# Designing a minibinder against a transglutaminase-like superfamily protein

Target sequence: MSLEFLNIANLLTKNQTLNQKIITLFYTVRDIPYGNIGSRNAIDVYKQNKGTCSGKHALLKELYVAIGVEVKEFIVMHSFNEIGVDFPKKVQQILDNTNIVDPHNFIKIKVNNQWLTIDATWNLQLKQFNFPINEIWNGNKSMPISVKCTNEVYETTQPEKLKKELIQKLPKKVQNQRLLFLKECTKWLDSV

Starting binder: MEKELDELLEELLSALSKISNLSPNFKKRLRENFSKLNPGDRIEFLKELLELFIEIVDRKLKK

Co-folded model of the target and the binder:
């Protein structure tokens, strides 16, 4: 836990109730712009103000742990081809040529002895492109996972290691096209 | 007096941004919470923010 994260989490949530703190931190991380920065480290997401589901949820976990909230980390396999987003032509062409399979990160937090699903992947500005954004959350129930989930779900204490292993099992063409998709998607999202 | 506390907040946030990568999103959230605090809690907030700045400077100087 970085001392900076502890201090920032405490300042962001000073004099708030636990429920209010949980909500404040969700919206703070949710509103970080989505994009690939070549790192999944929480500190890099914080510093660069950009991250994918992996980095954004790593950062959210650090902030929740800083305020004493229990966190479990998960990966679910999905296909970007099925997410229903209005991608621009250049990005859509990649999807038309290849099924882009991806391990998606999300977390659960313990609130009132119940584990609630949290998914802060998509920032609010992406609504215009039909991303499945968790727009409103009041802190008392699970939110939907922000991809079209398959039945392939993993709980893990090492999500970055597991994600690497899952990607390596994909055909090499799919691995290469996945990287191209993420690069072009980030380039597009940076331009809007 | 409240005007002076707001000016100190902006000076400290500006200074912190120069030595760390404190993002606009995080600055916005810090301002929002600060605005809801009573004057005594605002002073405590500013002290904590200053202590964070000093800690970061100390770490950079020890390298």
């Amino acid at each position: 836990m970085s001392l900076e994260f502890l201090n920032i989490a405490n300042l962001l949530t000073k004099n708030q109730t636990l429920n209010q703190k949980i909500i404040t931190l969700f919206y703070t991380v949710r509103d970080i712009p989505y994009g690939n920065i070549g790192s999944r480290n929480a500190i890099d997401v914080y510093k660069q103000n950009k991250g994918t589901c992996s980095g954004k949820h790593a950062l959210l976990k650090e902030l929740y742990v800083a305020i004493g909230v229990e966190v479990k980390e998960f990966i679910v396999m999905h296909s970007f081809n099925e997410i229903g987003v209005d991608f621009p032509k250049k990005v859509q062409q990649i999807l038309d040529n290849t099924n882009i399979v991806d391990p998606h990160n999300f977390i659960k937090i313990k609130v009132n002895n119940q584990w609630l699903t949290i998914d802060a992947t998509w920032n609010l500005q992406l609504k215009q492109f039909n991303f499945p954004i968790n727009e409103i959350w009041n802190g008392n129930k699970s939110m939907p996972i922000s991809v079209k989930c398959t039945n392939e779900v993993y709980e893990t204490t090492q999500p970055e290691k597991l994600k690497k292993e899952l990607i390596q099992k994909l055909p090499k063409k799919v691995q290469n096209q996945r990287l191209l998709f993420l690069k072009e998607c980030t380039k597009w999202l940076d331009s809007v | 007096m409240e005007k002076e506390l707001d000016e100190l907040l902006e000076e400290l946030l500006s200074a912190l941004s120069k030595i760390s990568n404190l993002s606009p999103n995080f600055k916005k959230r810090l301002r929002e919470n600060f605005s809801k605090l009573n004057p005594g809690d605002r002073i405590e907030f500013l002290k904590e923010l200053l202590e964070l700045f000093i800690e970061i400077v100390d770490r950079k100087l020890k390298k």

Every structure and outcome here is computed, and none rests on a binding measurement.

## N25T

What does threonine do at position 25, in the binder's second helix? N25T is predicted to stabilize the complex greatly. Asn25 hydrogen-bonds to the backbone of target Thr28, whereas Thr25 rests against target Asp31 and Ile32 and hydrogen-bonds to target Asn49. Its methyl and hydroxyl probably suit this partly greasy, partly polar spot. This variant becomes the working design.

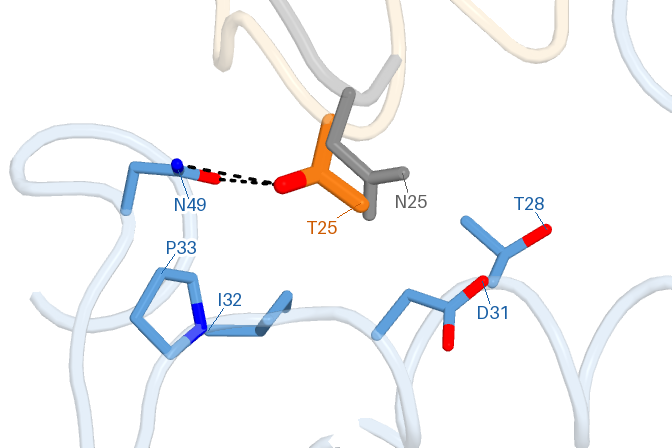
N25T, with the old side chain gray, the new one orange and target residues, including Asp31, Ile32 and Asn49, blue. Only one of the repeated predictions is pictured each time, with dashes for its possible hydrogen bonds; the text follows the consensus of the predictions, so the two can differ.

## P24Y and L30F

How do two aromatic swaps in that helix fare? With P24Y and L30F, the modelled interface deteriorates sharply. Tyr24 only grazes target Asn49, where proline sat snugly, and Phe30 keeps target Leu11 and Leu12 but loses Ile8. This variant alone cannot apportion the blame.

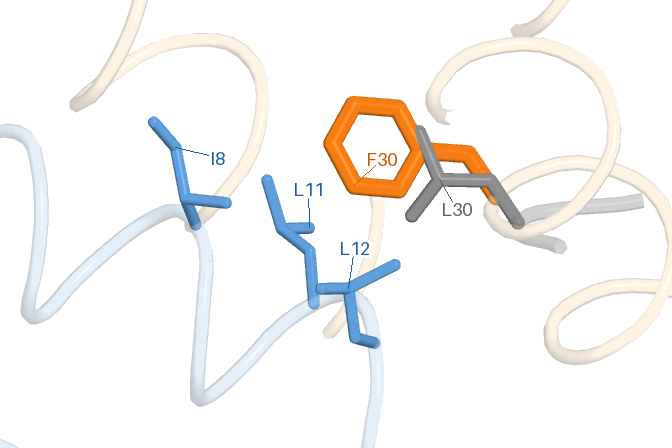
L30F beside target Ile8, Leu11 and Leu12.

## L52I

Does moving a branch point matter in the third helix? L52I is predicted to stabilize the complex and joins the working design. Leu52 touches target Glu4, Asn7 and Ile8, while Ile52 keeps only Asn7 and Ile8. The contacts do not explain the gain, though isoleucine's shape may fit better.

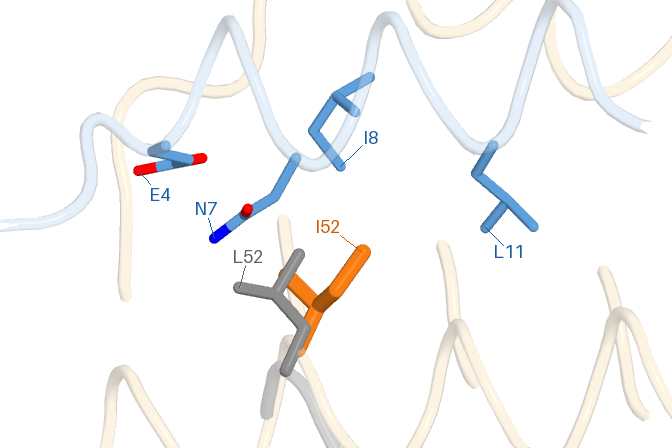
L52I with target Glu4, Asn7, Ile8 and Leu11.

## L22Y

What about a ring in the loop before the second helix? The modelled interface deteriorates with L22Y. Leu22 lies against target Ile8, but Tyr22 meets target Tyr46 instead, apparently a poor trade for that aliphatic contact.

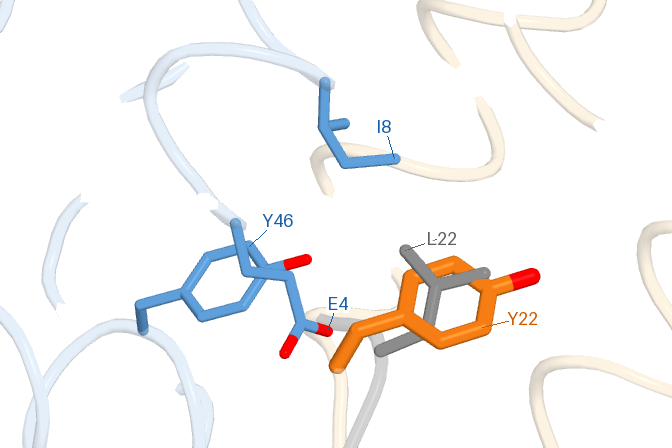
L22Y near target Ile8 and Tyr46.

## L30F

What does L30F do by itself? It is predicted to destabilize the complex severely. Phe30 reaches target Ile8, Leu11 and Leu12, just as leucine does. However, binder Ser20 loses its hydrogen bond to target Glu4, and binder Asn33 stops packing against target Leu12. The ring may be too bulky to let its neighbours settle.

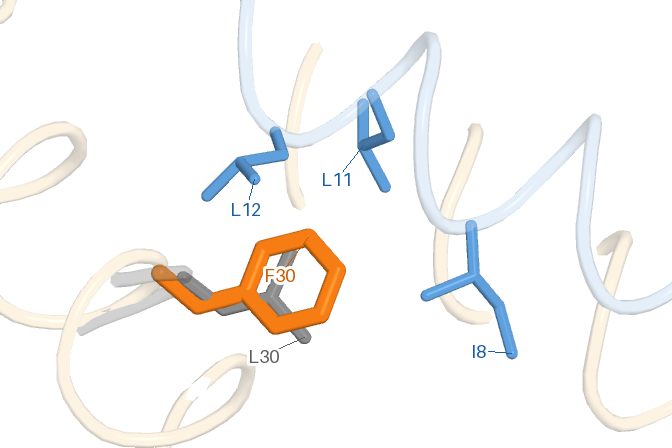
L30F facing target Ile8, Leu11 and Leu12.

## L30K

And a flexible, charged side chain there? L30K is predicted to destabilize the complex greatly, leaving no reliable pose. Lysine would bring a charge to the greasy patch of target Ile8, Leu11 and Leu12. Taken with phenylalanine, this suggests that both size and hydrophobicity matter.

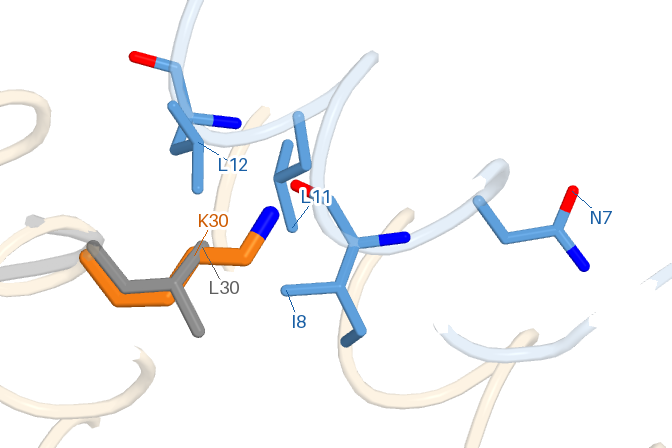
L30K, overlaid on the earlier design's pose, with target Ile8, Leu11 and Leu12.

## L22F and F26L

Can a leucine and a phenylalanine trade places? Under L22F and F26L the modelled interface deteriorates badly, and the binder cannot be placed with confidence. In the working design, Leu22 touches target Ile8, while Phe26 nestles among target Ile8, Leu12, Thr28, Tyr46 and Leu59. Leucine may underfill that pocket, but neither swap is isolated.

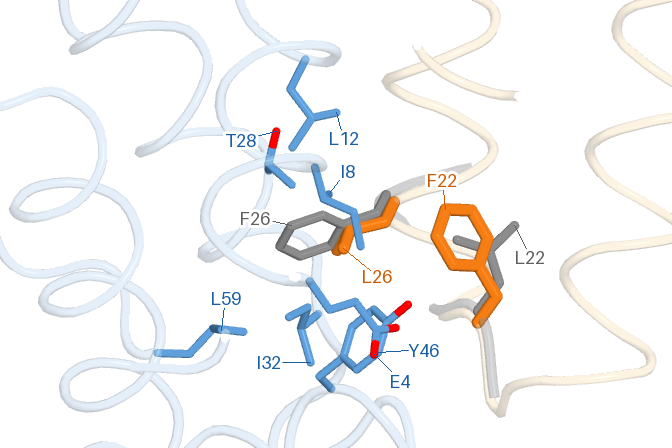
F26L and L22F among target Ile8, Leu12, Thr28, Tyr46 and Leu59.

## R29K and F45G

What follows from R29K in the second helix and F45G in the third? The modelled interface improves, and both enter the working design. Lys29 preserves arginine's packing against target Leu12, Tyr27 and Thr28 and its salt bridge to Asp31, without the close approach to the like-charged target Arg30. Gly45 gives up most of phenylalanine's contact with target Leu11, while binder Glu44 gains a salt bridge to target Lys14. Less repulsion or less crowding could be responsible, so neither swap gets sole credit.

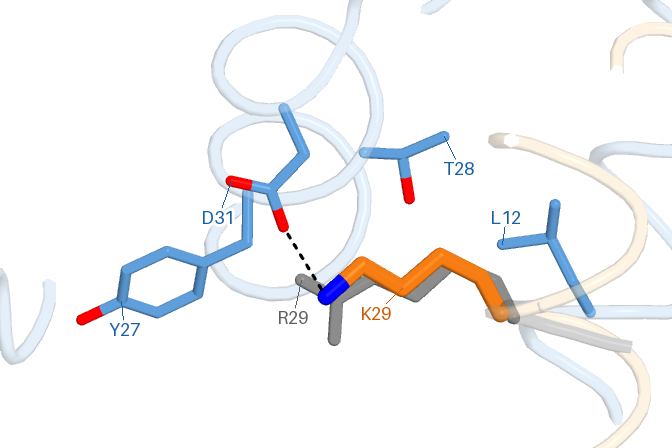
R29K with target Leu12, Tyr27, Thr28 and Asp31.

## L49M

Is methionine interchangeable with leucine in the third helix? L49M is predicted to destabilize the complex markedly, and no dependable pose emerges. Binder Leu49 leans on target Leu11. Methionine is also hydrophobic, so leucine's compact, branched shape may be what counts.

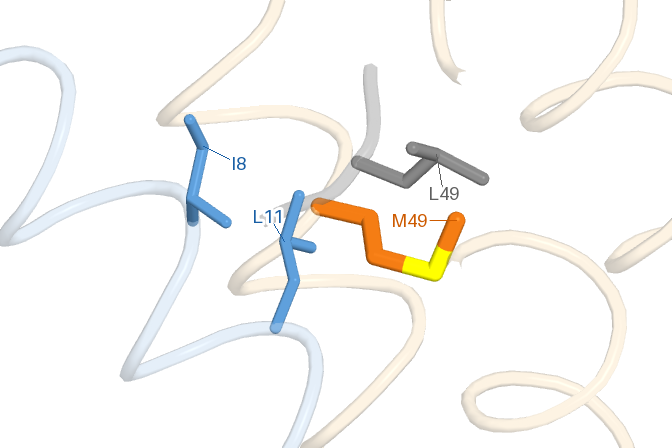
L49M beside target Ile8 and Leu11.

## N33R and E44D

What happens when one polar side chain grows and another shrinks? N33R with E44D makes the modelled interface deteriorate steeply, with the binder's placement uncertain. Asn33 hydrogen-bonds to target Gln16 and the backbone of target Leu12 and Lys14, while Glu44 pairs with Lys14's charge. Either swap could disturb this network.

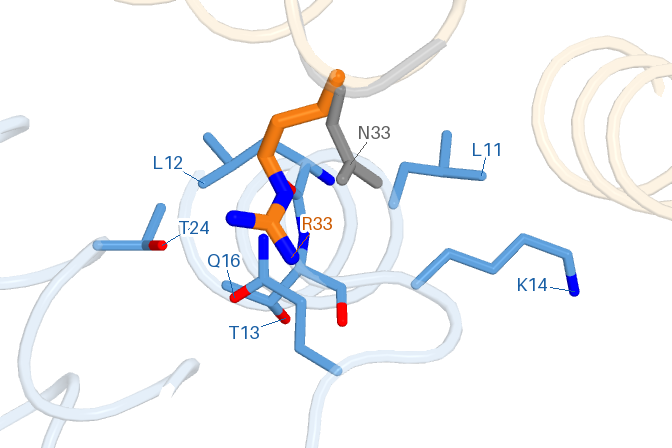
N33R, superimposed on the earlier design's pose, near target Leu12, Lys14 and Gln16.

## N33R

How does N33R behave with Glu44 retained? It is predicted to destabilize the complex greatly, again without a credible pose, so it needs no help from E44D. Asparagine's short amide both donates and accepts hydrogen bonds, and the long, charged arginine probably cannot reproduce that fit against the target's backbone.

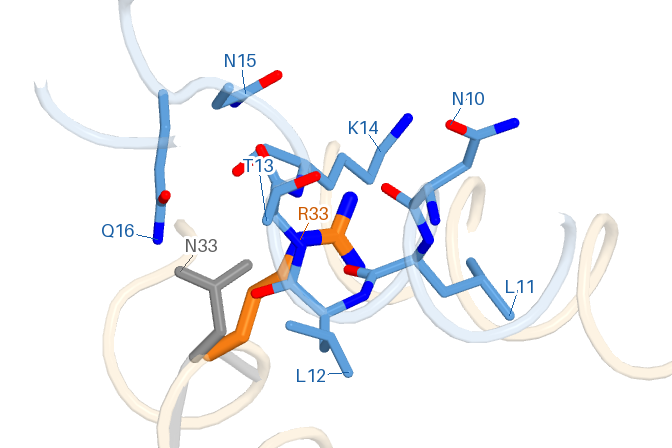
N33R, laid onto the earlier design's pose, with target Leu12, Lys14, Asn15 and Gln16.

## L37F

How does phenylalanine fare in the loop after the second helix? The modelled interface deteriorates drastically with L37F, and no trustworthy pose remains. Leu37 rests on target Asn15. That contact does little to explain so large an effect, though a ring might distort the binder's loop.

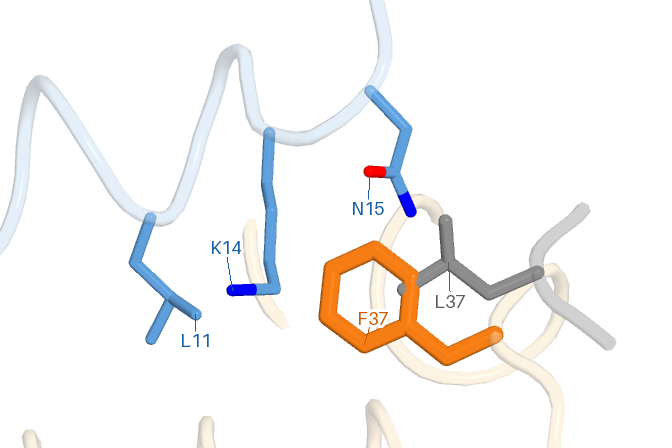
L37F near target Leu11, Lys14 and Asn15.

## L22W

What does the largest ring do at position 22? L22W is predicted to destabilize the complex. Trp22 keeps target Ile8 and adds Tyr46, and binder Ser23 gains a backbone hydrogen bond to Tyr46, but binder Asn21 loses target Lys47. Tyrosine and tryptophan both alter this loop's contacts, so their bulk may shift it unfavorably.

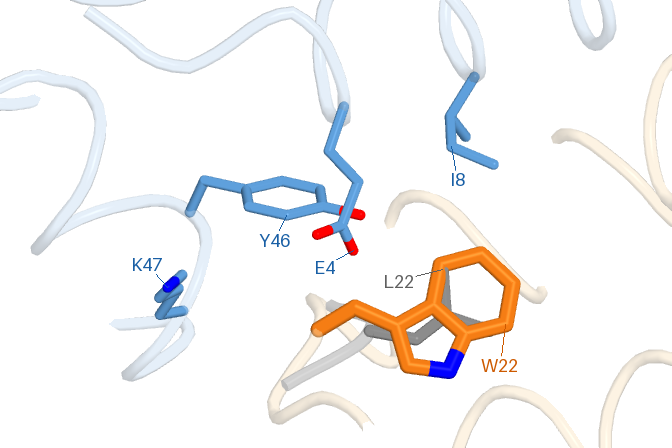
L22W with target Ile8, Tyr46 and Lys47.

## E44D and L49Y

What comes of pairing E44D with L49Y in the third helix? The modelled interface deteriorates greatly, and the pose becomes unreliable. Aspartate may not reach target Lys14 as Glu44 does, and tyrosine may crowd target Leu11, where Leu49 sits. The latter fits the shape preference that methionine suggests, but the effects cannot be separated.

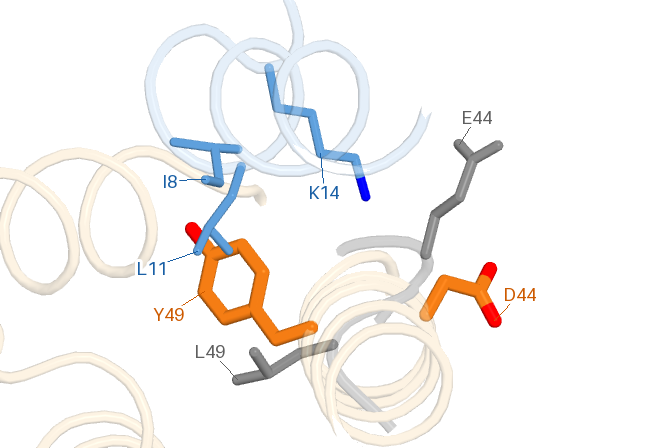
L49Y and E44D beside target Ile8, Leu11 and Lys14.

## N21G and I52Y

And glycine in the loop, with tyrosine in the third helix? N21G and I52Y together are predicted to destabilize the complex. Gly21 loses asparagine's contact with target Lys47 and merely brushes target Glu4 and Tyr46. Tyr52 keeps target Asn7 but exchanges Leu11, which Ile52 now touches, for Glu4. Binder Ser20 and Leu22 also release target Glu4 and Ile8, respectively. A looser loop or the larger ring could be the cause.

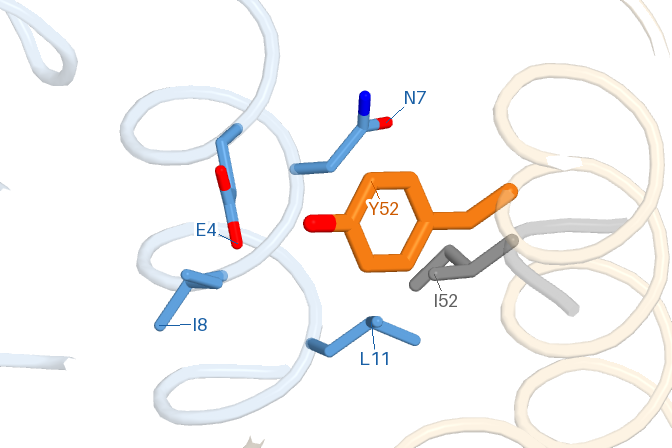
I52Y with target Glu4, Asn7, Ile8 and Leu11.

## L37F and I52Y

What if I52Y accompanies L37F instead? The modelled interface deteriorates severely, with no convincing pose. The swaps replace the side chains touching target Asn15 (Leu37) and target Asn7 and Leu11 (Ile52). Since L37F alone does comparable damage, this says little about tyrosine.

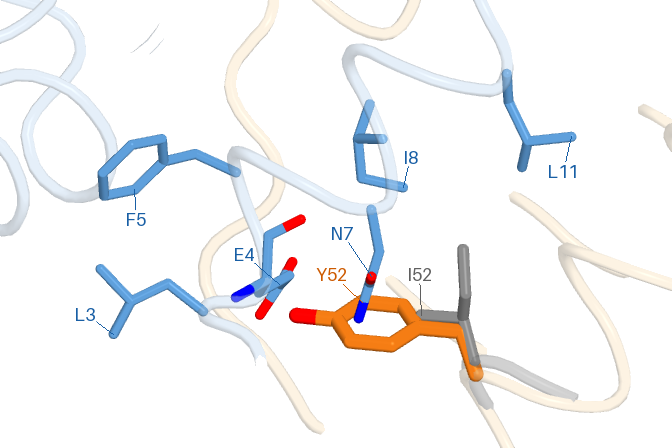
I52Y, overlaid on the earlier design's pose, near target Glu4, Asn7, Ile8 and Leu11.

## F26R

Can arginine stand in for the ring at position 26? F26R is predicted to destabilize the complex greatly, and the binder's position is left unresolved. Phe26 fills a pocket lined by target Phe5, Ile8, Leu12, Thr28, Tyr46, Leu59 and Leu63. Burying a charge in such hydrophobic surroundings is probably costly.

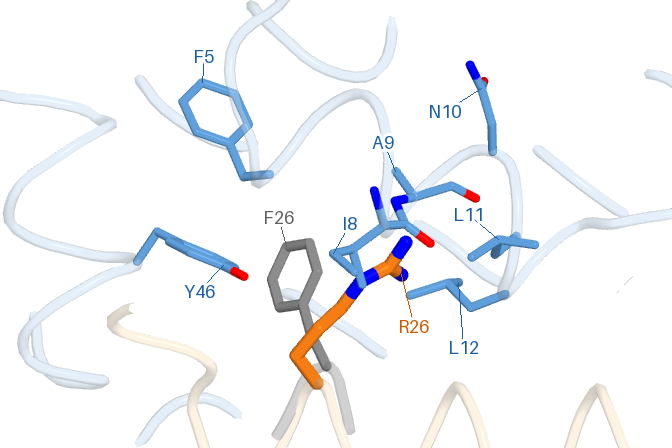
F26R, placed on the earlier design's pose, among target Phe5, Ile8, Leu12 and Tyr46.

## The resulting design

The best design carries N25T, R29K, F45G and L52I. Its modelled interface is confidently placed and greatly improves on the starting binder's.

Final binder: MEKELDELLEELLSALSKISNLSPTFKKKLRENFSKLNPGDRIEGLKELLEIFIEIVDRKLKK

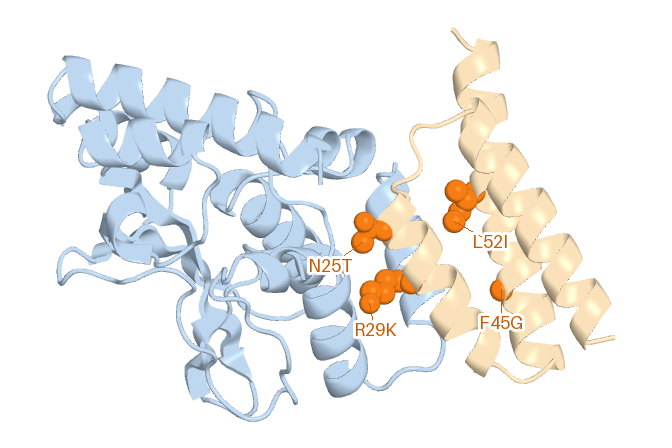
The whole final complex, with the target pale blue, the binder pale orange and side chains that differ from the start as orange spheres.

## What this target wants

The predictions favor a closely fitted hydrophobic centre: binder Phe26 in the pocket around target Ile8, Leu12 and Tyr46, Leu22 against Ile8, and Leu30, Leu49 and Ile52 against target Leu11.

Around it, they favor small polar side chains, with binder Thr25 bonding to target Asn49 and Asn33 to the target's backbone and Gln16, plus leucine at 37 beside target Asn15. Binder Lys29 pairs with target Asp31, and Glu44 and Glu48 with target Lys14, although these charges are not tested individually. Lys29 and Gly45 are supported only as a pair.

The predictions argue against positive charge at 26, 30 or 33, aromatic rings at 22, 30 or 37, and methionine at 49. On this surface, fit appears to matter more than added bulk.